The target is the crossover junction endodeoxyribonuclease RuvC from an Omnitrophica bacterium.

Target sequence: MRILGVDPGLGITGYGVIEAGAGRFKLLEAGIVKSSSRHTLAQRLTSLYRGIRDVVREYRPTDLILEKLYSHYRHQMTAIAMAHARGVIALTAGEFPRLRLVSYSAKRIKKALTGNGNASKMQVQRTVQGILRLKKLPAPADVSDALALAIAHAYITRANRNREEG

Starting minibinder: DDDDDDDDGDNKEYVTLYQDNKPVLELEIYIDDSDEELDERFIRGKREYRRRMEELEEISDPKERKKEAKKAAKEFVKFIKELQKQQ

Structure prediction before any mutation:
């Protein structure tokens, strides 16, 4: 099972590709797509589209994971920029019939990773580091957050399969 | 008034490729939204590099395997730099 986690943002989008198999996660690729504020919205969204599309083309994941959009953003421009980025990522997933777009709340992700739906951002990042046995977290934090989404999905789907089979 | 210097004016990808959950290659790639041909060549090059790394896992001597992996990584970095010069 190959999973793509995406942490969207207009200026910086983080992503991570993992392969979930028998008892272990393989980290294949991680990175960011960074767009310049000097470019038009269309140019920035095109760069984001191409960056994520290329990852999907390369790895052919079955699931693309996003965090659900919060209703309590403190800054409207941040929320608008995130909505633009999320729209492009959803469009990208739509180009690939075998790619399923899946969303989870932050609480569900935190609970799946740490057992605590109210875990701090640092606790989540340290958990990702431990699960993947990384010496260092990938920088910036957007990458670690994207990996958290992918790993959480793997745990959630594994738990669901176990209940149905057992 | 120097905040524009941090932005540099270009779109970029920062890509890390992994083997056995260890970072083996870190790339900075400048993105031009009008250059689909560069995109396709990069995808093909990355796929070839990954295939090469999988082949190297068949080398039984860990020191020789590491040496060949470093060589493959250097060749791929050179390939990326050549691609970016053609813009």

Every structure and binding effect here is computed, and none has been tested at the bench.

## Round 1: positions 12 and 43

We change the binder from K to S at position 12 and I to Q at position 43. K12 pairs backbones with target K34, while I43 rests against target D54 and R57.

Once these changes are made, the predicted interaction is badly undermined, so the starting design remains our incumbent. No reliable pose emerges. Serine can still pair backbones, so lost isoleucine packing is one possible cause.

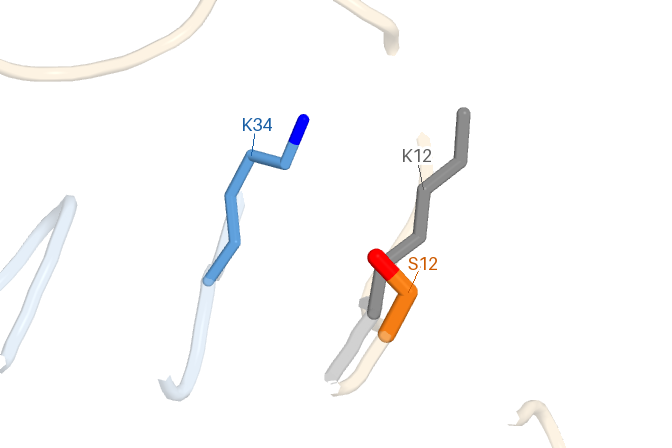
K to S at position 12 beside target K34, with the old side chain gray, the new orange and the target blue. These views use one predicted model apiece and draw its polar contacts as dashes; some don't hold up in repeat predictions, and the text doesn't count them.

## Round 2: positions 9 and 15

Next come G to S at position 9 and V to A at position 15. G9's backbone hydrogen-bonds to target H39, and V15 leans on target E29.

In the model, this renders the binder far less sticky, with no dependable placement. Perhaps the loop needs glycine's flexibility, or the strand needs valine's bulk.

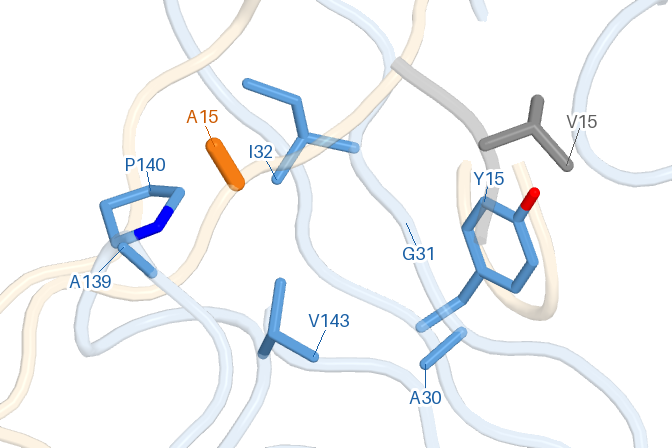
V to A at position 15, overlaid on the earlier pose near target A30, G31 and I32.

## Round 3: positions 31 and 40

Now take I to N at position 31 and E to K at position 40. I31 grazes target V33 and S47, while E40 forms a salt bridge with target R57.

The pair appears to impair predicted binding severely. The pose is uncertain, but lysine facing arginine plausibly turns attraction into repulsion.

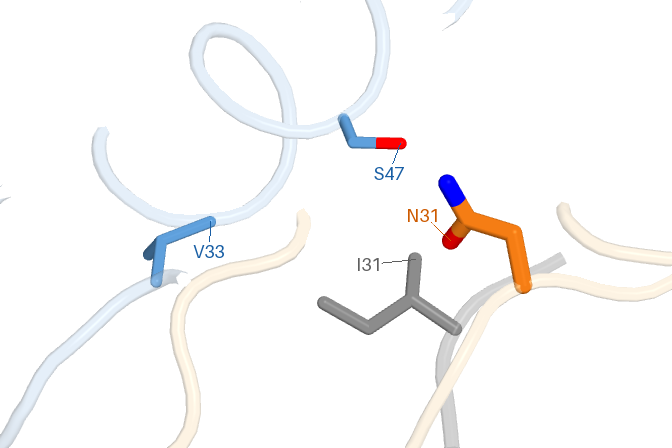
I to N at position 31, overlaid on the earlier pose near target V33 and S47.

## Round 4: positions 10 and 33

Here we have D to R at position 10 and D to E at position 33, both in loops. D10 brushes target S36 and H39, and D33 sits against target T46.

From what the model says, this likely enhances binding, and both changes enter the incumbent. R10 stays peripheral. E33 lies against target R50 and hydrogen-bonds to it through its own backbone, which may outweigh losses elsewhere, including binder N11's bond to target S47.

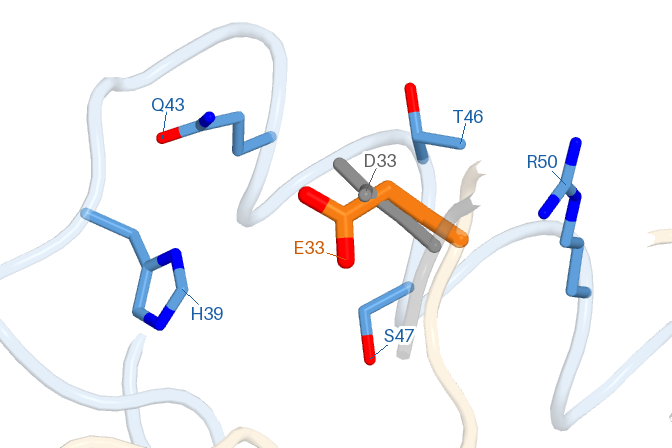
D to E at position 33, with target Q43, T46 and R50.

## Round 5: positions 10 and 14

Consider R to S at position 10 and Y to N at position 14. R10 skims target S36 and H39. Y14 pairs backbones with target I32 and contacts both I32 and K34.

Adding these changes should make binding much weaker, the model predicts. No convincing complex forms, possibly because asparagine supports a strand poorly.

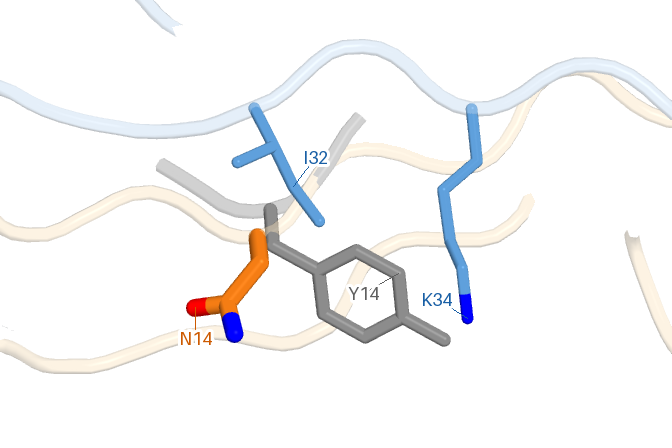
Y to N at position 14, with target I32 and K34.

## Round 6: positions 9 and 47

We try G to R at position 9 and R to V at position 47. G9 bonds to target H39, while R47 only grazes target R57 and E58.

Honestly, this mutant looks like a step backward in the prediction. V47 settles against target E58, and R9 keeps the backbone bond but approaches target R38. Repulsion between those arginines may be the cost.

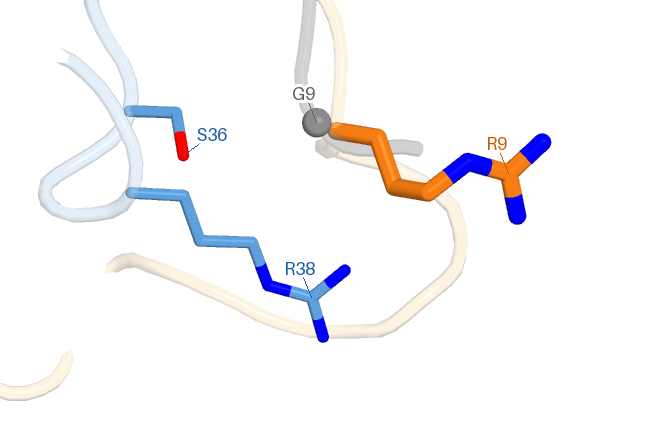
G to R at position 9, with target S36 and R38.

## Round 7: positions 21 and 33

The changes are N to K at position 21 and E to M at position 33. N21 hydrogen-bonds to the target backbone at F25, L27 and L132, and E33 contacts target R50.

With both made, the modeled interaction is greatly undermined, leaving no trustworthy pose. Lysine probably cannot reproduce the bonds of asparagine's compact amide, though methionine may contribute too.

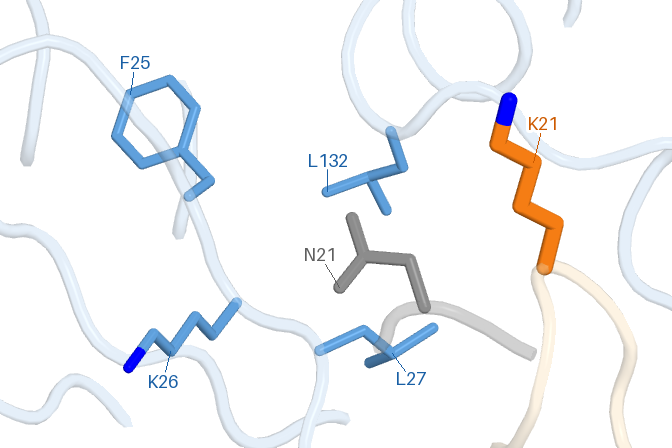
N to K at position 21, overlaid on the earlier pose near target F25, L27 and L132.

## Round 8: positions 5 and 34

Now come D to E at position 5 and S to G at position 34. D5 has no lasting target contact, and S34 just brushes target R50.

These render the binder stickier in the model, and both join the incumbent. Neither residue gains contacts, so the reason is unclear. Elsewhere, binder N11 regains its bond to target S47, binder E13 bonds to target Y15, and binder E36 loses a bridge to target R50. Glycine might let the loop resettle.

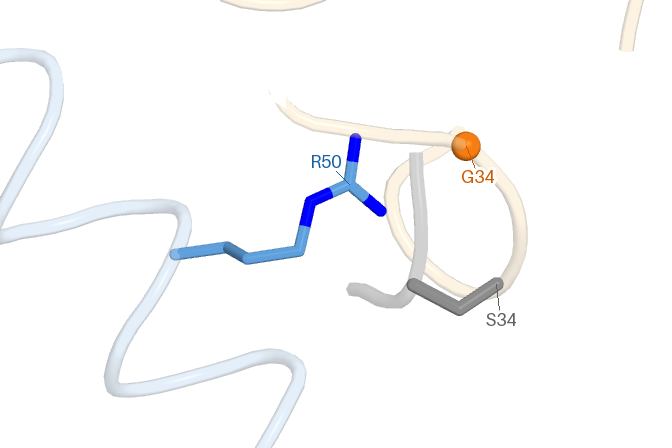
S to G at position 34 near target R50, with the old binder overlaid on the new pose.

## Round 9: positions 11 and 18

Take N to Y at position 11 and Y to F at position 18. N11 hydrogen-bonds to target S47 and the S36 backbone. Y18 lies along target L27 through E29, pairing backbones with L28.

This appears to impair computed binding sharply. F18 keeps those contacts and adds target A30. Y11 presses against target H39, Q43 and S47 without asparagine's hydrogen bonds, making it the likelier culprit. Binder E13 also loses target Y15.

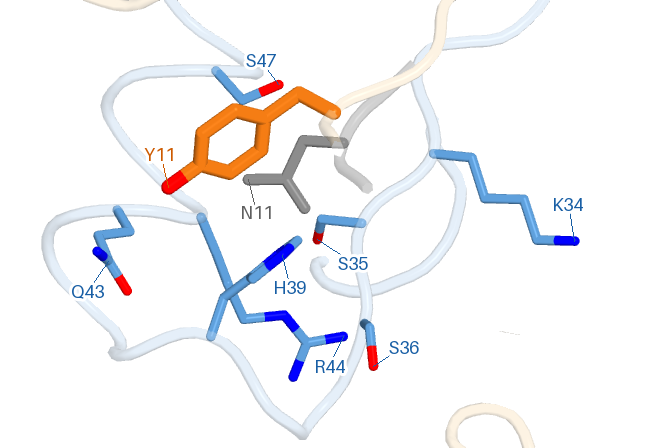
N to Y at position 11, with target S36, H39, Q43 and S47.

## Round 10: positions 2 and 46

We change D to A at position 2 and K to G at position 46. D2 skims target G11, S37 and R44, while K46 forms salt bridges with target E29 and E58.

By the model's account, this likely diminishes binding a great deal. Placement becomes unreliable, conceivably because glycine removes the charge and loosens the helix.

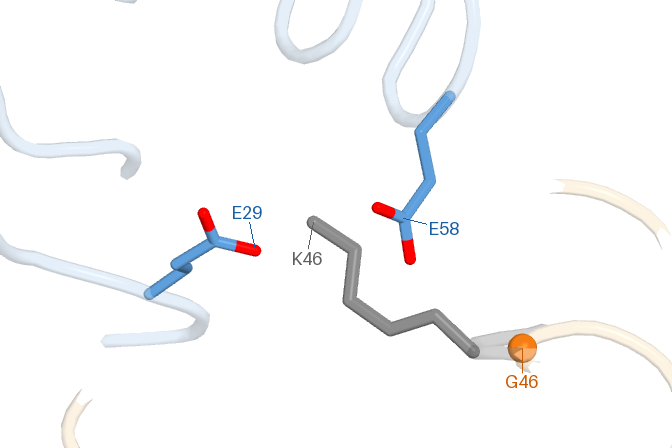
K to G at position 46, overlaid on the earlier pose near target E29 and E58.

## Round 11: positions 39 and 47

Next are D to Q at position 39 and R to V at position 47. D39 bridges to target R50 and R53. R47 now hydrogen-bonds to the target backbone at R57 and E58.

Adding these is expected to make binding far weaker, and no clear pose results. V47 allowed a pose on an earlier incumbent, which tentatively points to D39's lost charge.

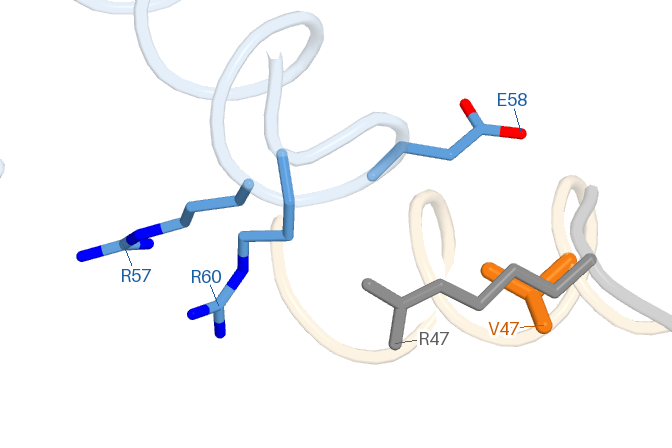
R to V at position 47, overlaid on the earlier pose near target R57, E58 and R60.

## Round 12: positions 7 and 36

Here are D to Y at position 7 and E to Q at position 36. D7 hydrogen-bonds to target S36, and E36 bridges to target R53 and R57.

Frankly, the modeled mutant looks like a step backward. Y7 contacts target K34 and bonds to the S36 backbone, but Q36 hardly reaches target R53. The missing salt bridges probably matter.

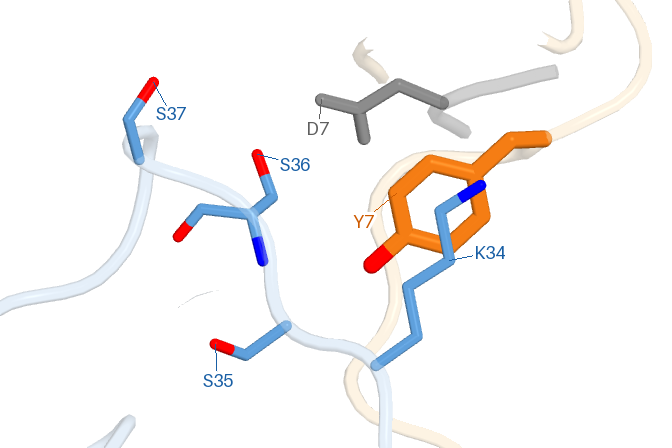
D to Y at position 7, with target K34 through S37.

## Round 13: positions 7 and 33

Consider D to A at position 7 and E to I at position 33. D7 bonds to target S36, while E33 now only grazes target R50.

Once both are made, the predicted interaction is severely undermined, with no credible pose. Removing these acids may cost a hydrogen bond and attraction to nearby basic target residues.

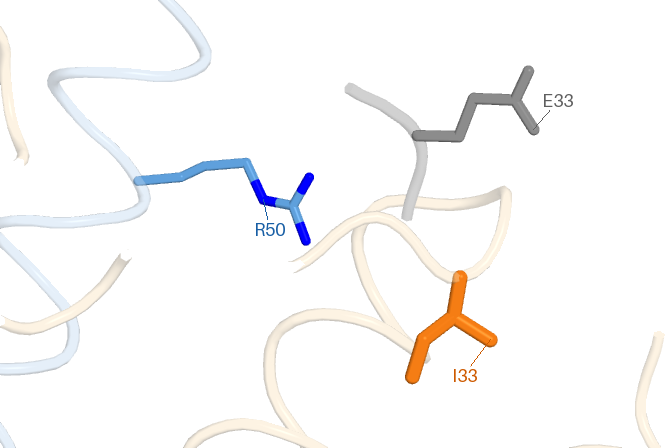
E to I at position 33, overlaid on the earlier pose near target R50.

## Round 14: positions 9 and 46

We try G to I at position 9 and K to Y at position 46. G9 bonds to target H39, and K46 bridges to target E29 and E58.

In the prediction, this renders the binder much less sticky, and its position is unresolved. Tyrosine lacks lysine's charge, and isoleucine may strain the loop.

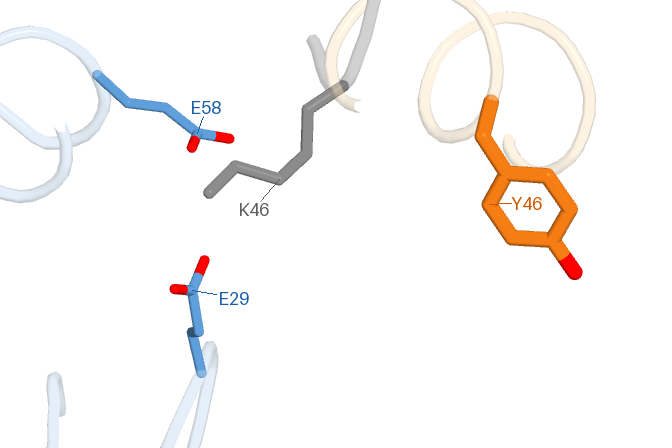
K to Y at position 46, overlaid on the earlier pose near target E29 and E58.

## Round 15: positions 13 and 14

Now take E to R at position 13 and Y to Q at position 14. E13 bonds to target Y15 but sits near the like-charged target E29. Y14 contacts target I32 and K34.

The pair appears to improve predicted binding, and both changes are kept. R13 rests on target G51 and bridges to D54, plausibly trading repulsion for attraction. Q14 preserves backbone pairing with target I32, so a ring seems dispensable here. Binder D6 gains a bridge to target K34, although binder D20's bridge to target R24 and bonds to target S47 disappear.

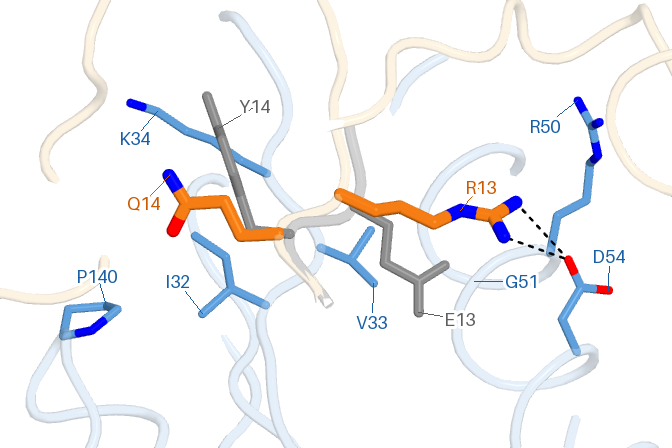
E to R at position 13 and Y to Q at position 14, with target I32, K34, G51 and D54.

## What this target wants

The best design, predicted to bind far better than the start, carries E5, R10, R13, Q14, E33 and G34.

Its sequence: DDDDEDDDGRNKRQVTLYQDNKPVLELEIYIDEGDEELDERFIRGKREYRRRMEELEEISDPKERKKEAKKAAKEFVKFIKELQKQQ

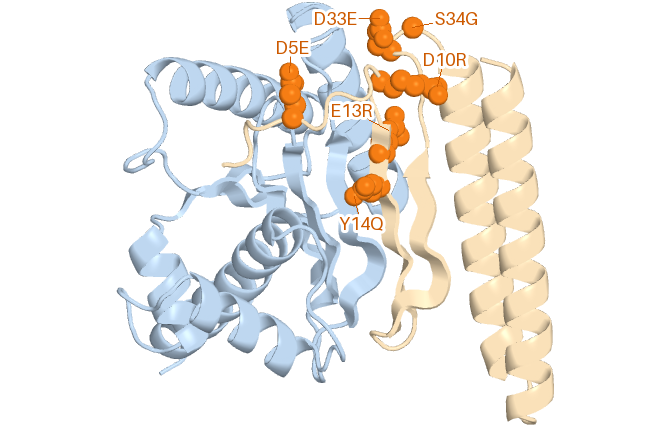
The final complex, with the target pale blue, the binder pale orange and changed side chains as orange spheres.

The predictions favor a binder strand whose positions 12, 14, 16 and 18 pair backbones with target K34, I32, A30 and L28. Around it, they favor glycine at 9 and compact hydrogen-bonding side chains at 7, 11 and 21.

They also favor matched charges: acids at binder positions 33, 36, 39 and 40 near target R50, R53 and R57, arginine at 13 toward target D54, and lysine at 46 toward target E29 and E58.

They argue against neutralizing or reversing those charges, adding bulk at 9 or 11, and placing asparagine at 14. Because every change comes paired with another, each single-position preference remains an inference.